# Tuning a minibinder against an aminoglycoside phosphotransferase family protein

The target is an aminoglycoside phosphotransferase family protein from Actinomycetes.

Target sequence: FRPLHEMCDLWAAEFEEKYAAAPEVLDPGVARAGIALFRSLPRTADSTVLLGTDVHGANILAAEREPWLVIDPKPYLGDPAYDVLQHMLNCEDRLYADPAGLADRMAGLTGLDPERVRLWLFARCVQEAPEWPVTRAVARRLAP

Starting minibinder: SDGDDGGRVSVPVSFRNGNKYLKMLVTVDNDNDLASIEVFEMRGLDEETRREAIDIAREFIEDVRAGEDVDEAKEDLREDLRDLVNR

Predicted complex (target, then binder):
Amino acid sequence: FRPLHEMCDLWAAEFEEKYAAAPEVLDPGVARAGIALFRSLPRTADSTVLLGTDVHGANILAAEREPWLVIDPKPYLGDPAYDVLQHMLNCEDRLYADPAGLADRMAGLTGLDPERVRLWLFARCVQEAPEWPVTRAVARRLAP
Amino acid sequence: SDGDDGGRVSVPVSFRNGNKYLKMLVTVDNDNDLASIEVFEMRGLDEETRREAIDIAREFIEDVRAGEDVDEAKEDLREDLRDLVNR
Repeated sequence: FRPLHEMCDLWAAEFEEKYAAAPEVLDPGVARAGIALFRSLPRTADSTVLLGTDVHGANILAAEREPWLVIDPKPYLGDPAYDVLQHMLNCEDRLYADPAGLADRMAGLTGLDPERVRLWLFARCVQEAPEWPVTRAVARRLAP
Repeated sequence: SDGDDGGRVSVPVSFRNGNKYLKMLVTVDNDNDLASIEVFEMRGLDEETRREAIDIAREFIEDVRAGEDVDEAKEDLREDLRDLVNR
């Protein structure tokens, strides 16, 4: 299994390249805080679990001449709070209307620490902000 | 980590255009003769466009496996996927 922090580091680096090209998308303080958290949160988890990051090995049957290719490889191992983020991001209207309330409700439903879910949501929204305008607004409101 | 092999290249790519969102992680591990395409998002893309995105990622993998300049191959991958999403 692959550790979550390795994946988060790759996406953090992608954010930094995009942010350098378009620094107007977020205030620099918000951007720096969010990406620092995106790197640190997976390393400070109290527990690690197998994440449901939607790895579909059954769909990896490449053409018969590509035995070297795996599509959607093995799942990640890491902070269970990461898994709830996609649900919240998929609910853009509710996320925009009340991101802190959505995070608290999600934490309650899943038995996770609400402060940690809020920090992850903030960090993930910063990482998504170069391409996703809704996450810019959410990141600004959730900034610690 | 000290477990990372020197022949591995991992490229995170994401592009959004309105309701279209493509987010992929493409990895080539030449030391183990393996490569992977991991799809995180393919929103708003029809089946032909999704297939084309995978084919673009395959081309990047083949170029890196053939020993082409990794930085150039990364730029081509990003440009082609950006153009695909912006159609």

Every structure and binding outcome here comes from computer prediction, not from measurement.

## The binder's third strand

Trial 1 pairs D33N with E41S, and the predicted complex is less stable. Binder E41 hydrogen bonds to target Q86, while D33 only grazes target W68. Neither replacement holds a steady contact, and the binder shifts, costing its K23 the links to target Q127 and E128. Either swap could be responsible.

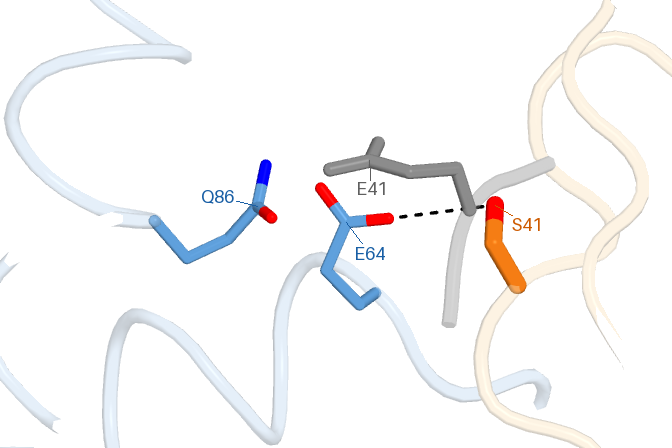
E41S near target E64 and Q86, with the old side chain in gray, the new one in orange and target residues in blue. The close-ups each come from a single predicted structure, whose polar contacts are dashed; only those that persist from model to model count as bonds in the text.

Trial 2 tests E41V alone, and predicted affinity falls. Valine cannot hydrogen bond to target Q86 and merely brushes target H56 and I60. The binder moves again, suggesting that a long polar side chain here helps hold it in place.

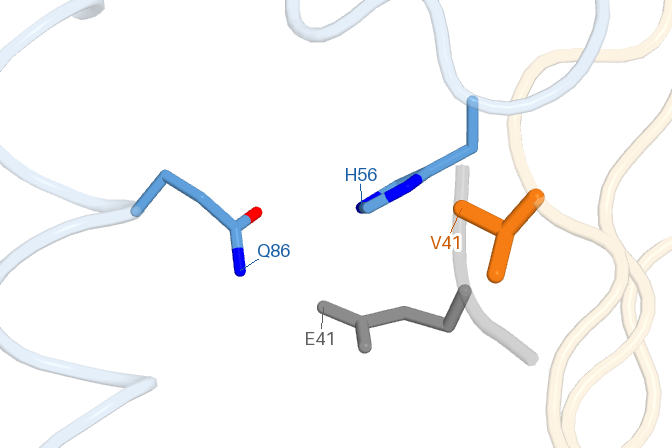
E41V with target H56 and Q86.

In trial 3, E38R appears to compromise predicted binding severely. Binder E38 forms a salt bridge with target R2, hydrogen bonds to Y76 and rests against P73 and Y76. Arginine keeps touching Y76 and reaches the target's K74 backbone, but the salt bridge is gone. A positive charge near R2 probably adds to the damage.

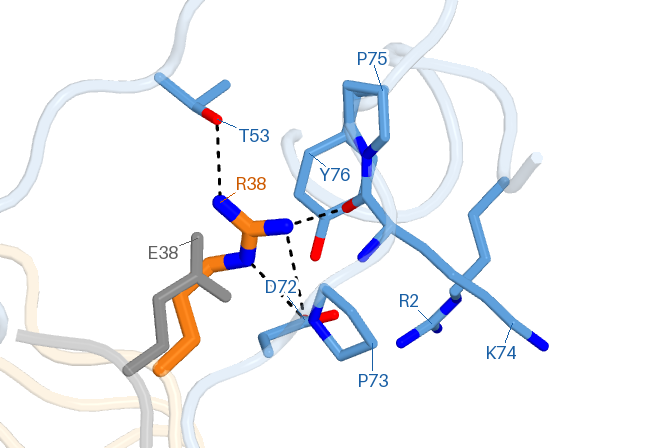
E38R among target R2, P73, K74 and Y76.

## The first strand and its neighbors across the sheet

Trial 4 combines P12F and S36A, which strongly disfavors binding in the model. Binder P12 nestles against target L10, W11 and E14, and S36 touches target P73. The variant cannot be placed reliably, so its contacts are unknown and the blame cannot be divided.

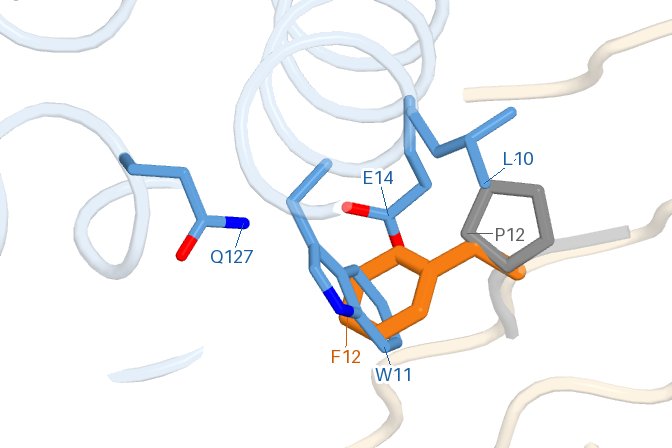
P12F laid onto the earlier design's pose, with target L10, W11, E14 and Q127.

Following V13F in trial 5, the modelled complex is less stable. At this first-strand position, valine and phenylalanine both just skim target W11 and E14. The extra bulk gains nothing, though the contacts don't explain the loss.

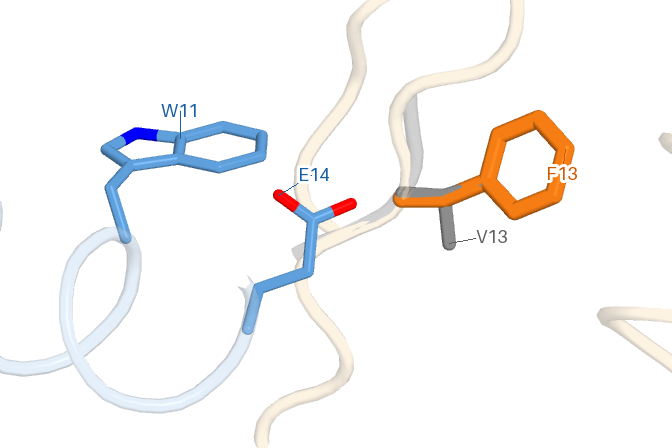
V13F beside target W11 and E14.

Trial 6 gives the third strand E38N and E41Y, and expected affinity drops. Binder Y41 keeps the hydrogen bond to target Q86, adds one to R124 and leans on W132. N38 still bonds to target Y76 but loses the R2 salt bridge. As with E38R, the missing negative charge may matter, though neither swap is isolated.

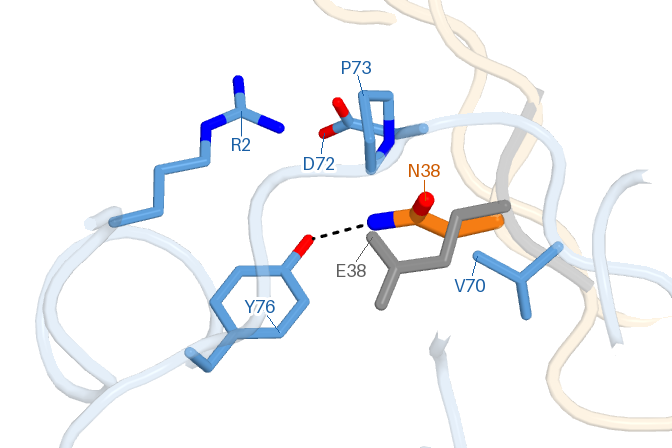
E38N with target R2, P73 and Y76.

Trial 7, P12Q, appears to weaken predicted binding greatly, and no dependable placement emerges. Compact proline seems to suit the patch at target L10, W11 and E14, perhaps also by stiffening the binder's backbone. Neither glutamine nor phenylalanine offers that shape or rigidity.

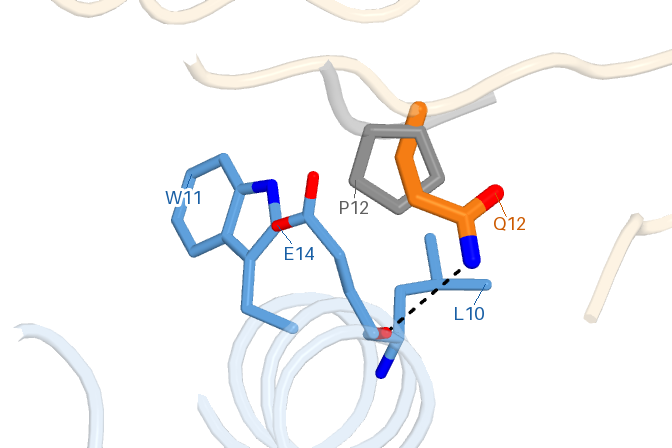
P12Q near target L10, W11 and E14.

## Around target W68

Trial 8 applies V13A and I61A, which together favor predicted binding. Binder A13 skims target W11 and E14 as valine did, and A61, in the first helix, still touches target W68. Elsewhere, binder R16 gains a salt bridge with target E92 and I54 meets target I60. Smaller side chains may let the binder settle better, but neither swap can take the credit alone. This becomes the best design so far, and both carry forward.

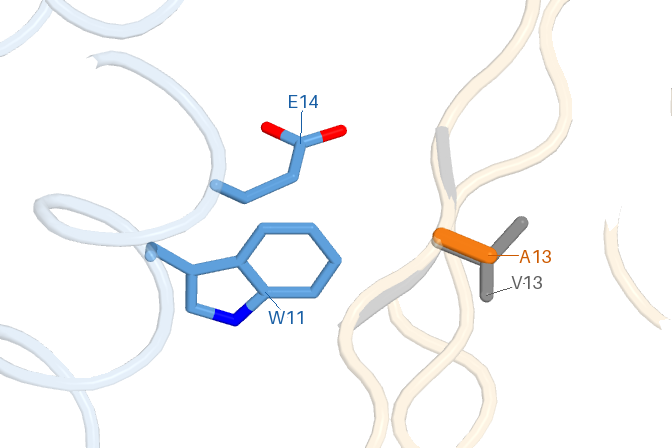
V13A beside target W11 and E14.

Following S36A and E62S in trial 9, the computed complex is far less stable. Binder A36 loses target P73. S62 still touches target W68 and removes a negative charge near target E66, which ought to help. Yet the binder slides, and its P12 leaves target W11 and E14. The cause could lie with either swap.

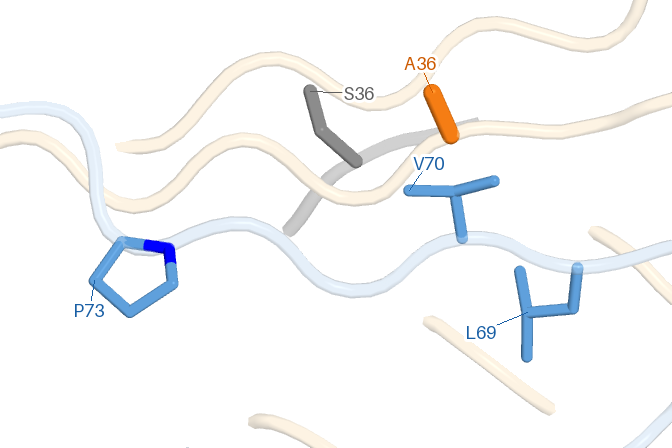
S36A with target L69, V70 and P73.

With L34E in trial 10, predicted affinity rises. Leucine at this third-strand position lies against target W68, whereas glutamate hardly reaches it, and binder I54 also loses target I60. The contacts don't explain the gain, though a partly exposed position may simply suit a charged residue. L34E joins the best design so far.

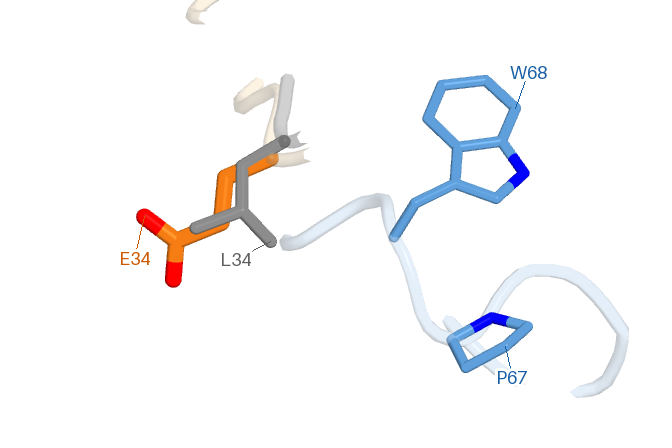
L34E next to target P67 and W68.

## Facing the target's first helix

Trial 11, R78L, appears neutral for predicted binding. Arginine in the binder's second helix forms a salt bridge with target E17, while leucine makes no lasting contact. The bridge seems dispensable, perhaps because water competes for exposed charges. The best design so far keeps R78.

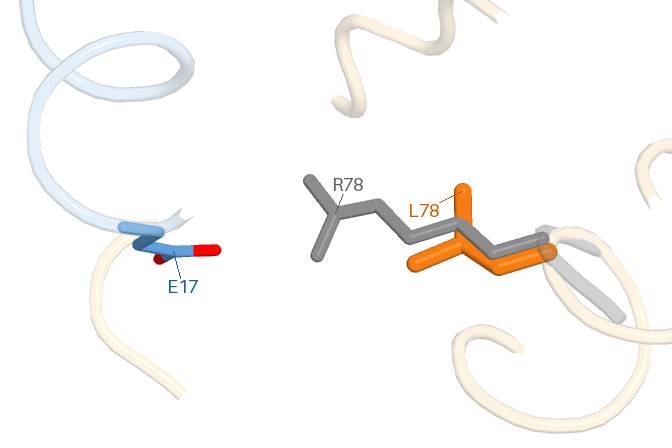
R78L opposite target E17.

Applied in trial 12, S10L disfavors binding in the model. Both side chains at this first-strand position touch the target's L10. Farther off, binder V39 loses its backbone hydrogen bond to target D72, and S36 trades target P73 for V70. The bulkier residue may nudge the third strand out of line.

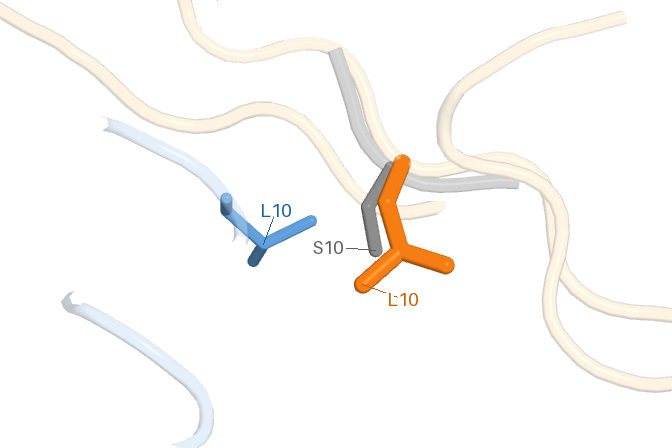
Binder swap S10L against the target's L10.

Following F40L in trial 13, the predicted complex is much less stable. Binder F40, on the third strand, spans target M7 and W11, but leucine reaches only W11. Binder E38 also stops resting on target Y76, and E41 loses Q86. The broad ring likely fills this hydrophobic spot and steadies its neighbors.

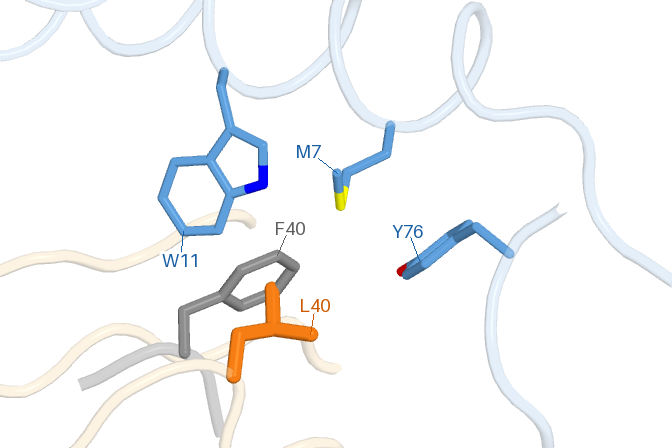
F40L with target M7, W11 and Y76.

## The edges of the interface

Trial 14 introduces E62Q, and expected affinity holds steady. Glutamine keeps the first helix's contact with target W68 and removes the like-charge pairing with target E66. That repulsion apparently costs little, and the swap is not kept.

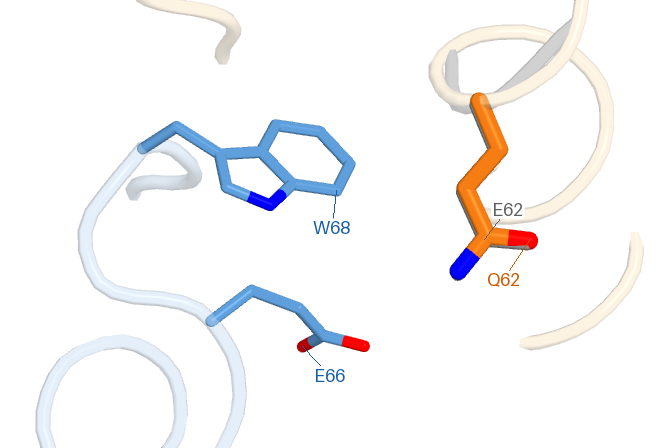
E62Q near target E66 and W68.

In trial 15, M24V appears to compromise predicted binding. Both residues, on the binder's second strand, only brush target W11. The contacts offer no explanation, though the binder's own packing might be affected.

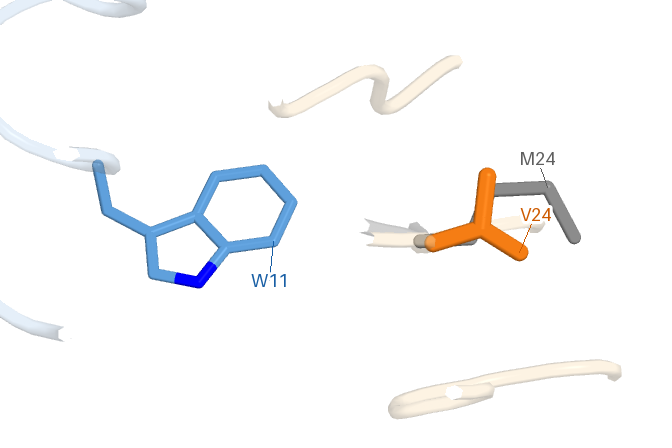
M24V near target W11.

Trial 16, S1T, is binding-neutral in the model. Serine and threonine at the binder's tip each graze target A13, so an added methyl group probably has little to act on. S1 stays.

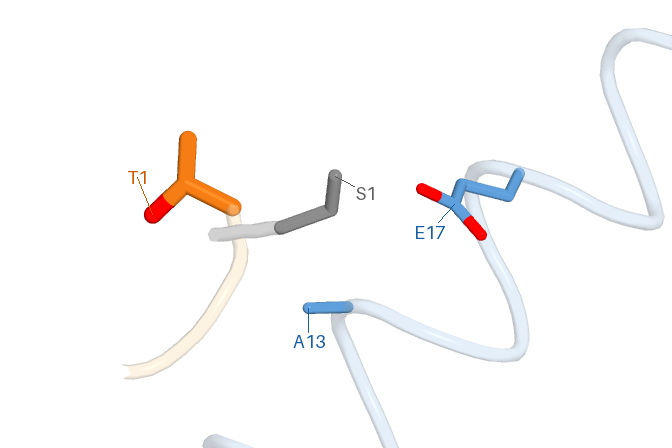
S1T with target A13 and E17.

## Along the binder's sheet

Following F40L and A61L in trial 17, the modelled complex is far less stable. Binder L61 touches target W68 as alanine does, while L40 again loses target M7. Binder Y21 and R43 also part from target W132. F40L alone already causes a large drop, so this says little about A61L.

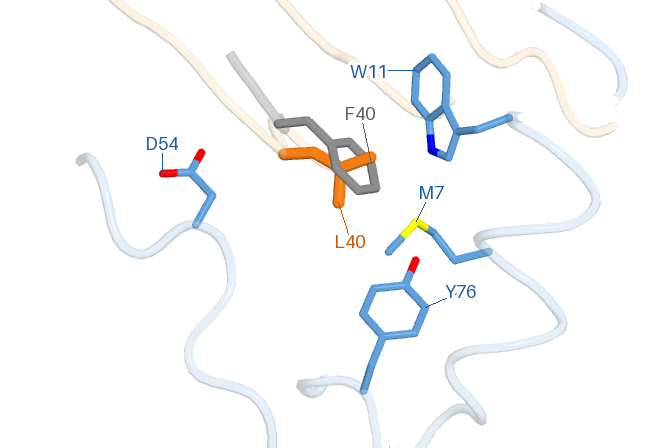
F40L among target M7, W11, D54 and Y76.

Trial 18 tests P12F by itself, and predicted affinity falls steeply. The binder again has no trustworthy placement, so this swap could account for trial 4 without S36A. The ring is probably too large for proline's seat against target L10, W11 and E14.

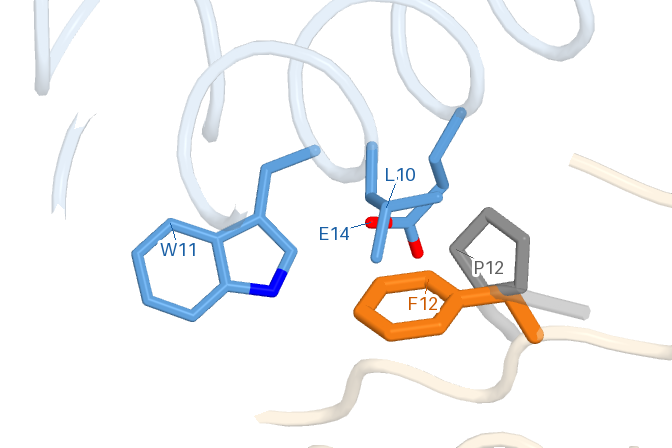
P12F with target L10, W11 and E14.

In trial 19, F15S appears to undermine predicted binding badly. Binder F15 makes only glancing contact with target K18 and E131, and serine just with E131. Still, the binder repositions, its S10 leaving target L10 and its R16 no longer lying against E131. The ring may support the binder's own fold and so hold the first strand in place.

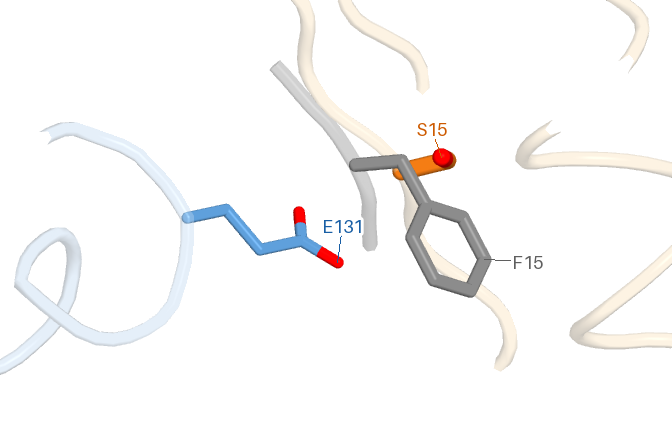
F15S near target E131, with the old binder laid onto the new pose.

## What this target wants

The best design overall comes from trial 10 and carries V13A, L34E and I61A. It is predicted to bind far better than the start, with a confidently modelled interface.

Final sequence: SDGDDGGRVSVPASFRNGNKYLKMLVTVDNDNDEASIEVFEMRGLDEETRREAIDIAREFAEDVRAGEDVDEAKEDLREDLRDLVNR

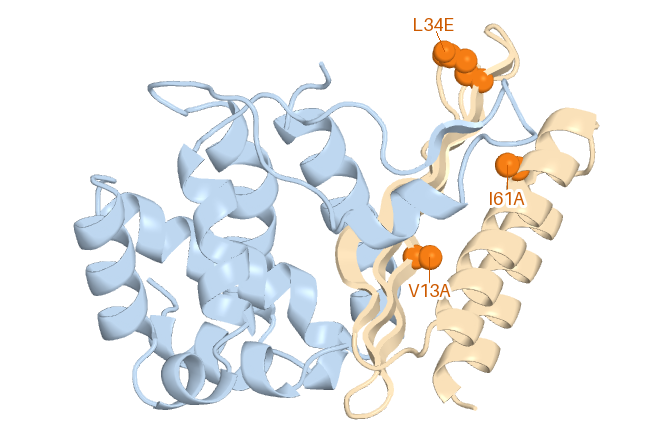
The final complex, with the target in pale blue, the binder in pale orange and side chains that differ from the start as orange spheres.

The predictions favor a binder whose third strand pairs, through the backbone of A35, I37 and V39, with target W68, V70 and D72. Beside that pairing, they favor an aromatic F40 across target M7 and W11, an acidic E38 facing target R2 and Y76, and a long polar residue such as E41 reaching target Q86.

On the first strand, they favor a compact P12 against target L10, W11 and E14, a small residue at 10, and the ring of F15. The final model also links binder S14 to target E14 and K18, R16 to E92, and Y21 and K23 to E128, though no trial swaps these residues.

Near target W68, binder position 34 does better as glutamate than leucine, and alanine at 61 is favored together with alanine at 13. Binder positions 1, 62 and 78 tolerate the single swaps tried. The predictions argue against added bulk at binder positions 10, 12 and 13, losing the negative charge at 38, and shrinking 15, 24, 40 or 41.